Changing a nanobody against an Algoriphagus PepSY domain protein

The target is a PepSY domain-containing protein from Algoriphagus: MKTSIKLFTLILFTFLMACSSTDAEDPLDVFREIAYNSLTATEKSSLIGDWKEAEVGSWVDGYYLVSFATKDDSTLGPIRVVVDPVRGVVIEKLPRF

The starting nanobody, numbered sequentially along its chain, is: EVQLAESGGGLVEPGGSLRLSCAASGRTDSIIAMGWGRQAPGKQRELVATILGGGATYYVDSVKGRFTISRDNAKNTVYLQMNSLKPEDTAVYYCNAVLSLSGLGLSVSWGQGTQVTVSS

Here is the predicted structure of the unmutated complex.
Amino acid sequence: MKTSIKLFTLILFTFLMACSSTDAEDPLDVFREIAYNSLTATEKSSLIGDWKEAEVGSWVDGYYLVSFATKDDSTLGPIRVVVDPVRGVVIEKLPRF
Amino acid sequence: EVQLAESGGGLVEPGGSLRLSCAASGRTDSIIAMGWGRQAPGKQRELVATILGGGATYYVDSVKGRFTISRDNAKNTVYLQMNSLKPEDTAVYYCNAVLSLSGLGLSVSWGQGTQVTVSS
Repeated sequence: MKTSIKLFTLILFTFLMACSSTDAEDPLDVFREIAYNSLTATEKSSLIGDWKEAEVGSWVDGYYLVSFATKDDSTLGPIRVVVDPVRGVVIEKLPRF
Repeated sequence: EVQLAESGGGLVEPGGSLRLSCAASGRTDSIIAMGWGRQAPGKQRELVATILGGGATYYVDSVKGRFTISRDNAKNTVYLQMNSLKPEDTAVYYCNAVLSLSGLGLSVSWGQGTQVTVSS
């Protein structure tokens, strides 16, 4: 959501939409935590923001991809971890660029 | 779409126990995880416990050793056994379910909540 900061006087583009969505923790955090706990200390120190901000998306074979933004994204891309949501395990950490 | 119905809340003295139940109905074959969150007065809702489809369990640190999540797959019901209750456990407890829906990805459903009050 990039919008829209501009102002409340002006045009409120879109922040109207997700107000209060932070009232509850996200149940997808279990998958973010599984992925986070697989990272090395160096990888953890490179993250931008808290691990609860990682994106969770579909992967092949019923797995899910957890993506962490890092200070090095412009050169190495994000850290990406494939999780099996049924067993609660990391399948692999994808190579960085 | 999944509906979640919580029960088992109540008033209990410190050190006591309660068992919460959450029955899921609807498209329950899409559920990949179930769990509990809680919201104390004046606070944001926090996650408490999660059980995955394969049986692995996860807990917030403040309840480890005191709370146990379990599941009865035949009834699509999860339970939260709460032992050694403390006044700081007072909250509305909400069941949740994580669904993996073809074409829609992951979605989350929450129940309506059940009150747990721990007081002398």

All structures and effects on binding described here are computed predictions rather than laboratory measurements.

The first mutant is L52M/L106V. The binder's L52, in CDR2, rests against target F31, while its L106, in CDR3, contacts target L28 and Y64. Were the binder to take on both changes, the predicted result would be a large loss of binding. The model cannot place this mutant on the target with confidence. Two hydrophobic contacts are altered at once, so either change could be responsible.

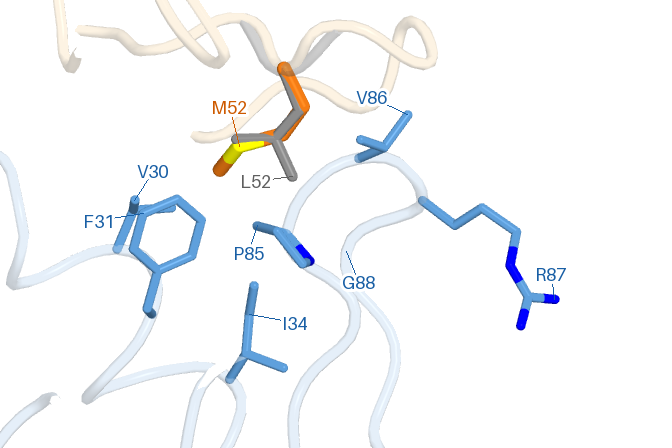
L52M is overlaid on the earlier pose near target V30, F31 and V86, with the old side chain gray, the new one orange and the target blue. Dashes in these pictures mark polar contacts in a single prediction; the text follows the consensus of the predictions, so the two can differ.

Next comes V98W, replacing a CDR3 valine that lies against target P27 and L28. Checked in silico, it looks like a downgrade. The tryptophan keeps P27 and trades L28 for V30 and F31, and the whole binder shifts. Contacts appear with target V56 and V86, but binder L47 loses its backbone hydrogen bond to E25, I32 leaves P85, and N96 leaves P27. The ring probably fits only by displacing its neighbours.

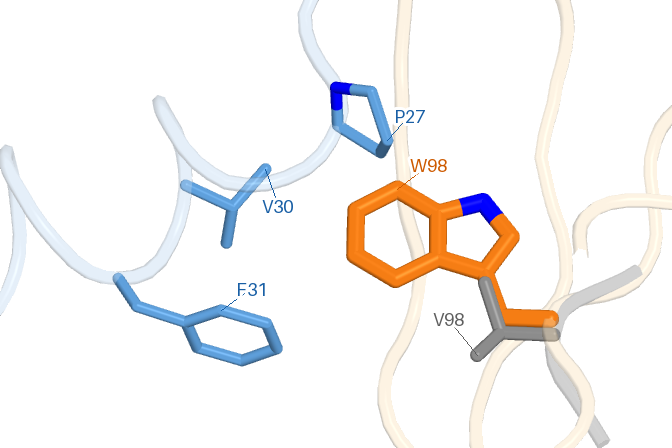
V98W is shown with target P27, V30 and F31, the old binder overlaid on the new pose.

L52V shortens the leucine that meets target F31. In the prediction it falls far below the best design so far, which is still the starting one. No reliable bound arrangement emerges. Valine is just as nonpolar in character but branches closer to the backbone, and may not reproduce leucine's fit against the ring.

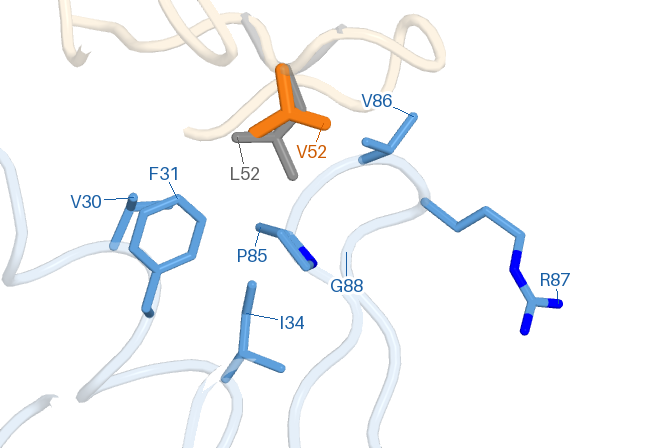
L52V is overlaid on the earlier pose near target V30, F31 and V86.

I32V/L52I changes two neighbours of target F31: the same leucine, and I32 in CDR1, which also touches target P85. With this pair, the binder would be expected to bind much more weakly. Its position on the target becomes uncertain. Isoleucine has leucine's volume in a different shape, which could matter here, though the accompanying change prevents a firm conclusion.

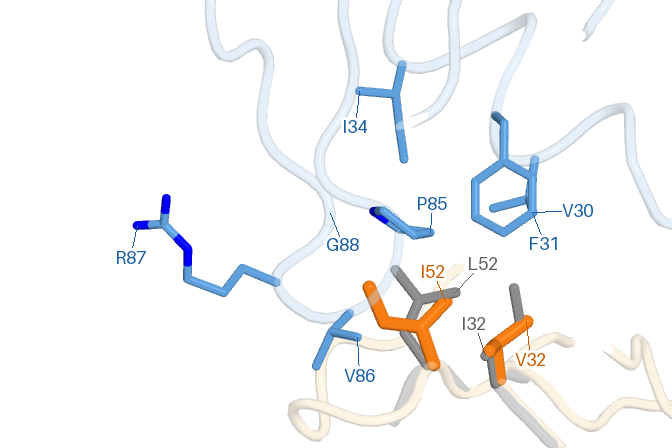
I32V/L52I is overlaid on the earlier pose near target F31, P85 and V86.

G54I puts a side chain on a CDR2 glycine whose backbone hydrogen bonds to the backbone of target V86. On computation, this looks like a severe downgrade. The model finds no convincing complex. Glycine allows backbone angles and close approaches that isoleucine resists, and the hydrogen bond may depend on either.

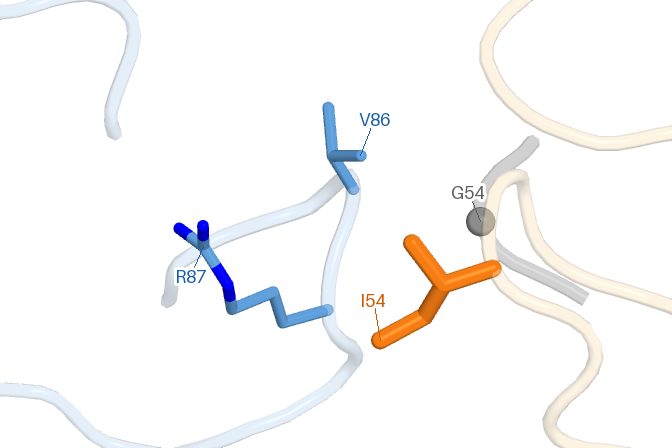
G54I is shown beside target V86 and R87.

L52F offers target F31 an aromatic partner in place of the leucine. Its predicted binding stands well behind that of the best design so far. Again there is no dependable placement. Two phenyl rings can pack favorably, but only with suitable room and orientation, which this site seems not to offer.

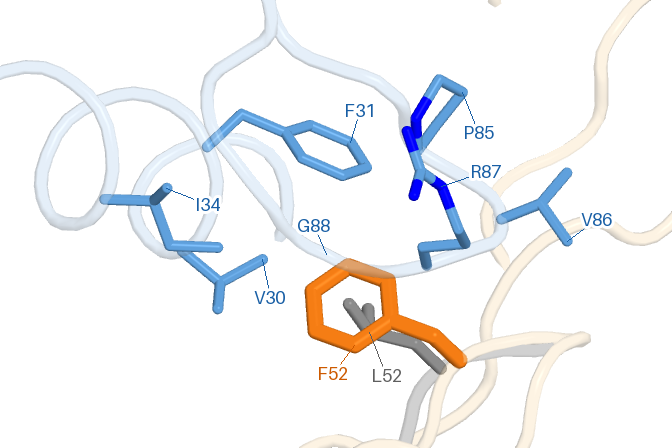
L52F is shown among target residues including V30, F31 and V86.

V98F swaps the valine over target P27 and L28 for a phenyl ring. Were the binder to adopt it, the modelled loss of binding would be large. Unlike the tryptophan mutant, it has no credible docked structure. Both results suggest that rigid rings fit poorly here, although nothing in the contacts explains why the smaller one fares worse.

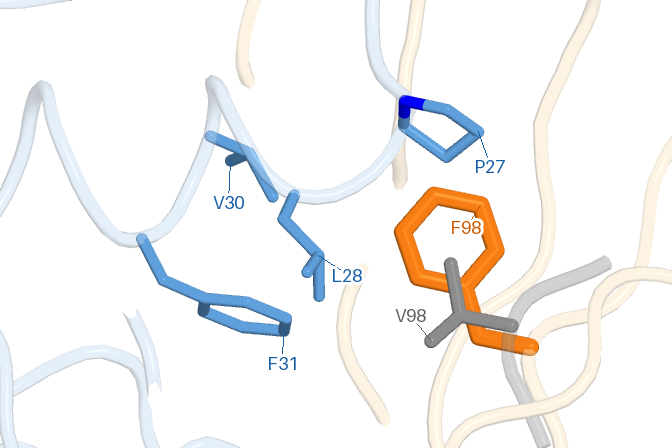
V98F is shown with target P27, L28, V30 and F31.

V98I adds a single carbon to that valine beside target P27 and L28. The calculation makes this look like an upgrade. The isoleucine holds both contacts and reaches target F31, which binder L106 now touches too. It probably fills a small gap while preserving valine's branching near the backbone. V98I is carried forward, and this mutant becomes the best design so far.

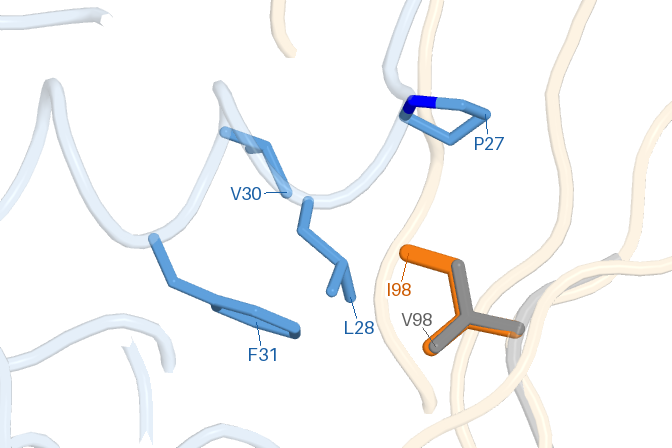
V98I is shown with target P27, L28, V30 and F31.

I32Y/T50Y introduces two tyrosines, one for the CDR1 isoleucine against target F31 and P85, the other for a CDR2 threonine against target V30. The pair is predicted to underperform the best design so far by a wide margin. The model no longer settles on a complex. Crowding is plausible, since both original residues already meet the target, but it cannot be assigned to either ring.

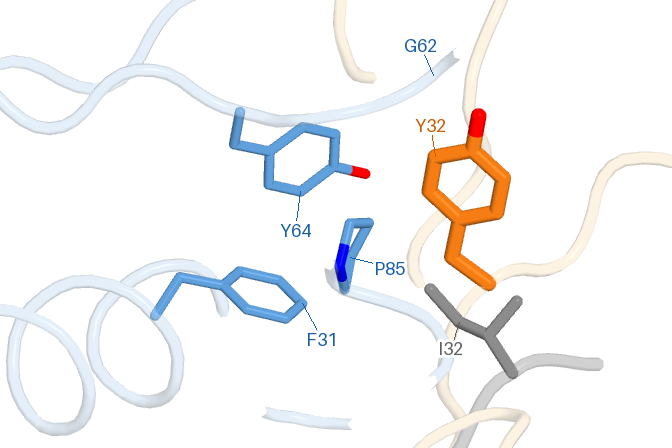
The I32Y change is shown with target F31, G62, Y64 and P85.

L52Y replaces the leucine at target F31 with a ring bearing a hydroxyl. Adopting it would bring a steep drop in predicted binding. No trustworthy arrangement is found. As with phenylalanine, the shape probably suits the site poorly, and the hydroxyl may be awkward to bury.

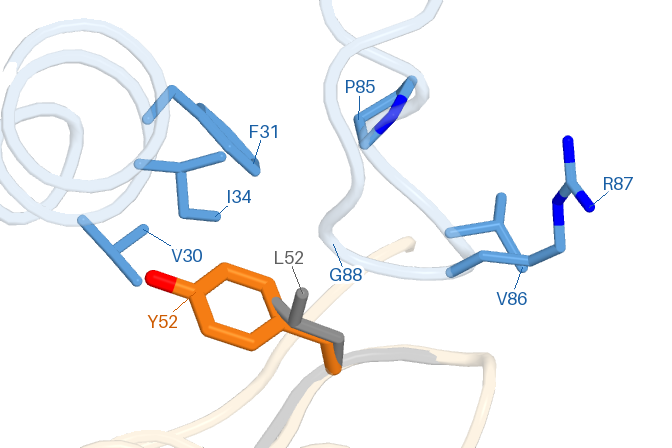
L52Y is overlaid on the earlier pose near target V30, F31 and V86.

N96D turns a CDR3 amide in contact with target P27 into a carboxylate. Checked computationally, it looks like a major downgrade. The binder cannot be positioned with any assurance. Because the shape hardly changes, charge is the natural suspect: P27 lies in an acidic stretch with D23, E25, D26 and D29. Losing the amide's ability to donate hydrogen bonds could also matter.

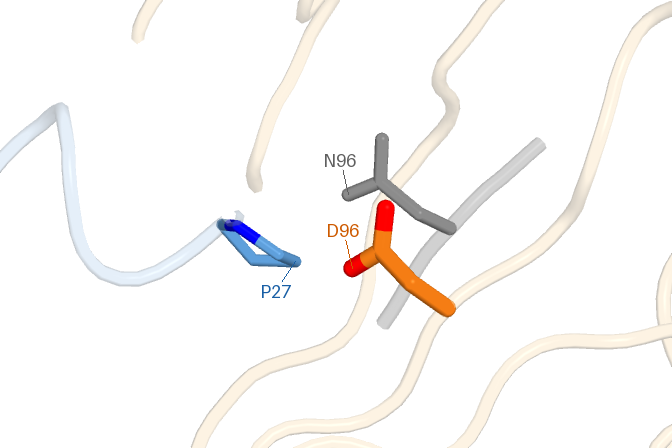
N96D is shown beside target P27.

L52M now appears on its own, replacing the leucine against target F31 in the design that carries V98I. In predicted binding, it trails the best design so far badly. This time there is a bound structure, with methionine touching target V30, F31 and G88, so a shortage of contacts does not explain the result. Taken with the other replacements, it suggests that the site needs leucine's particular shape.

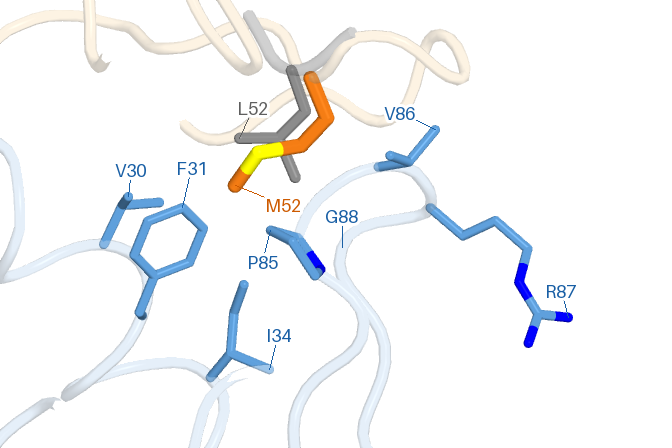
L52M is shown with target residues including V30, F31 and G88.

I98M/G103F changes two CDR3 positions: the isoleucine against target P27, L28 and F31, and a glycine with no consistent target contact. Were the binder to take on these, the model would expect weaker binding. Methionine keeps the isoleucine's contacts and adds V30, while F103 finds no lasting partner. Binder I32 gains target Y64 and L106 gains V56, but L106 loses F31 and V108 loses L28. The cost could come from methionine's flexibility or from the ring's effect on the loop.

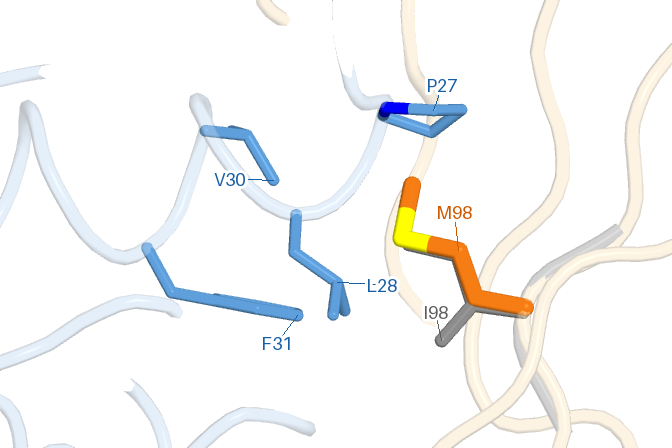
The I98M change is shown with target P27, L28, V30 and F31, the old binder overlaid on the new pose.

G103D places a charge on that same glycine, which makes no regular contact with the target. In silico, it looks like a wash. The aspartate also stays clear of the target, which probably explains why a negative charge is tolerated here though not at position 96. The change is not kept.

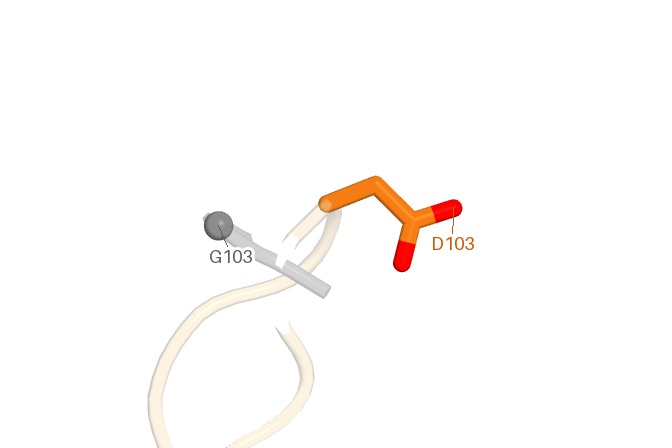
G103D is shown with no target residue close enough to be drawn.

G53L adds a side chain to a CDR2 glycine that only grazes target V86. The mutant is predicted to outperform the best design so far. The leucine settles against V86, presumably covering hydrophobic surface that glycine left open. Adjacent glycines can evidently play different roles, since position 54 did not accept isoleucine. G53L joins V98I in the best design so far.

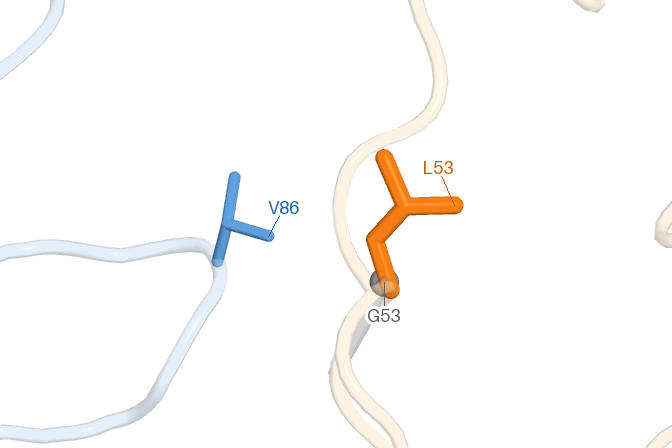
G53L is shown beside target V86.

I32V/L99R trims the CDR1 isoleucine touching target F31 and P85, and replaces a CDR3 leucine that has no stable target contact. With both changes, the expected result is an improvement in binding. V32 keeps P85 but gives up F31, and R99 just brushes target Y64. Further along CDR3, binder G105 gains a backbone hydrogen bond to target S58, and L106 leaves F31 while picking up V56 and G57. The benefit may come from the loop settling against this target strand, though neither change can be credited separately. Both are kept.

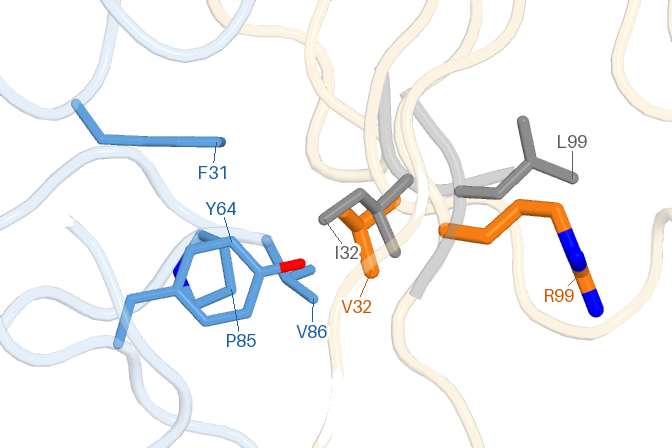
I32V/L99R is shown with target F31, Y64, P85 and V86.

The best design overall carries I32V/G53L/V98I/L99R. It has a confidently modelled interface and is predicted to bind far better than the starting nanobody.

Its sequence is: EVQLAESGGGLVEPGGSLRLSCAASGRTDSIVAMGWGRQAPGKQRELVATILLGGATYYVDSVKGRFTISRDNAKNTVYLQMNSLKPEDTAVYYCNAIRSLSGLGLSVSWGQGTQVTVSS

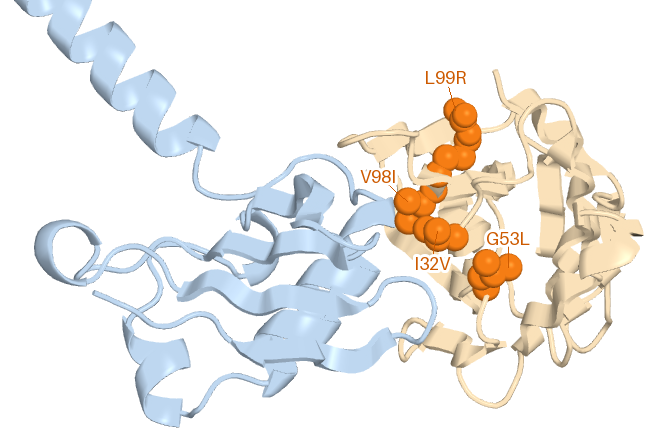
The final complex is shown with the target pale blue, the binder pale orange and the side chains that differ from the start as orange spheres.

What the predictions favor against this target is closely fitted, mostly aliphatic coverage of the helix bearing P27, L28, V30, F31 and I34. On the binder, that means isoleucine at 98 and, above all, leucine at 52. N96, V108 and framework W110 surround target P27, while T50 and Y58 cover V30. At the target's P85 and V86, the favored design has a modest hydrophobic residue at 32, leucine at 53 and glycine at 54 for the backbone hydrogen bond.

The edges of the modelled interface combine packing with hydrogen bonds. Framework R45 and L47 make backbone bonds with target E25, and in CDR3, S100 bonds to target Y64, G105 bonds to S58, and L106 spans L28, V56, G57 and Y64. Arginine at 99 is supported only together with valine at 32, and position 103 tolerates aspartate without benefit.

The predictions argue against aromatic rings at 52 or 98, tyrosines at 32 and 50 together, a bulky branched residue at 54, and a negative charge at 96. Even conservative replacements of L52 fare badly, and additional contacts do not by themselves mean better predicted binding. The single changes that help add nonpolar surface where there appears to be room, leaving the existing contacts in place.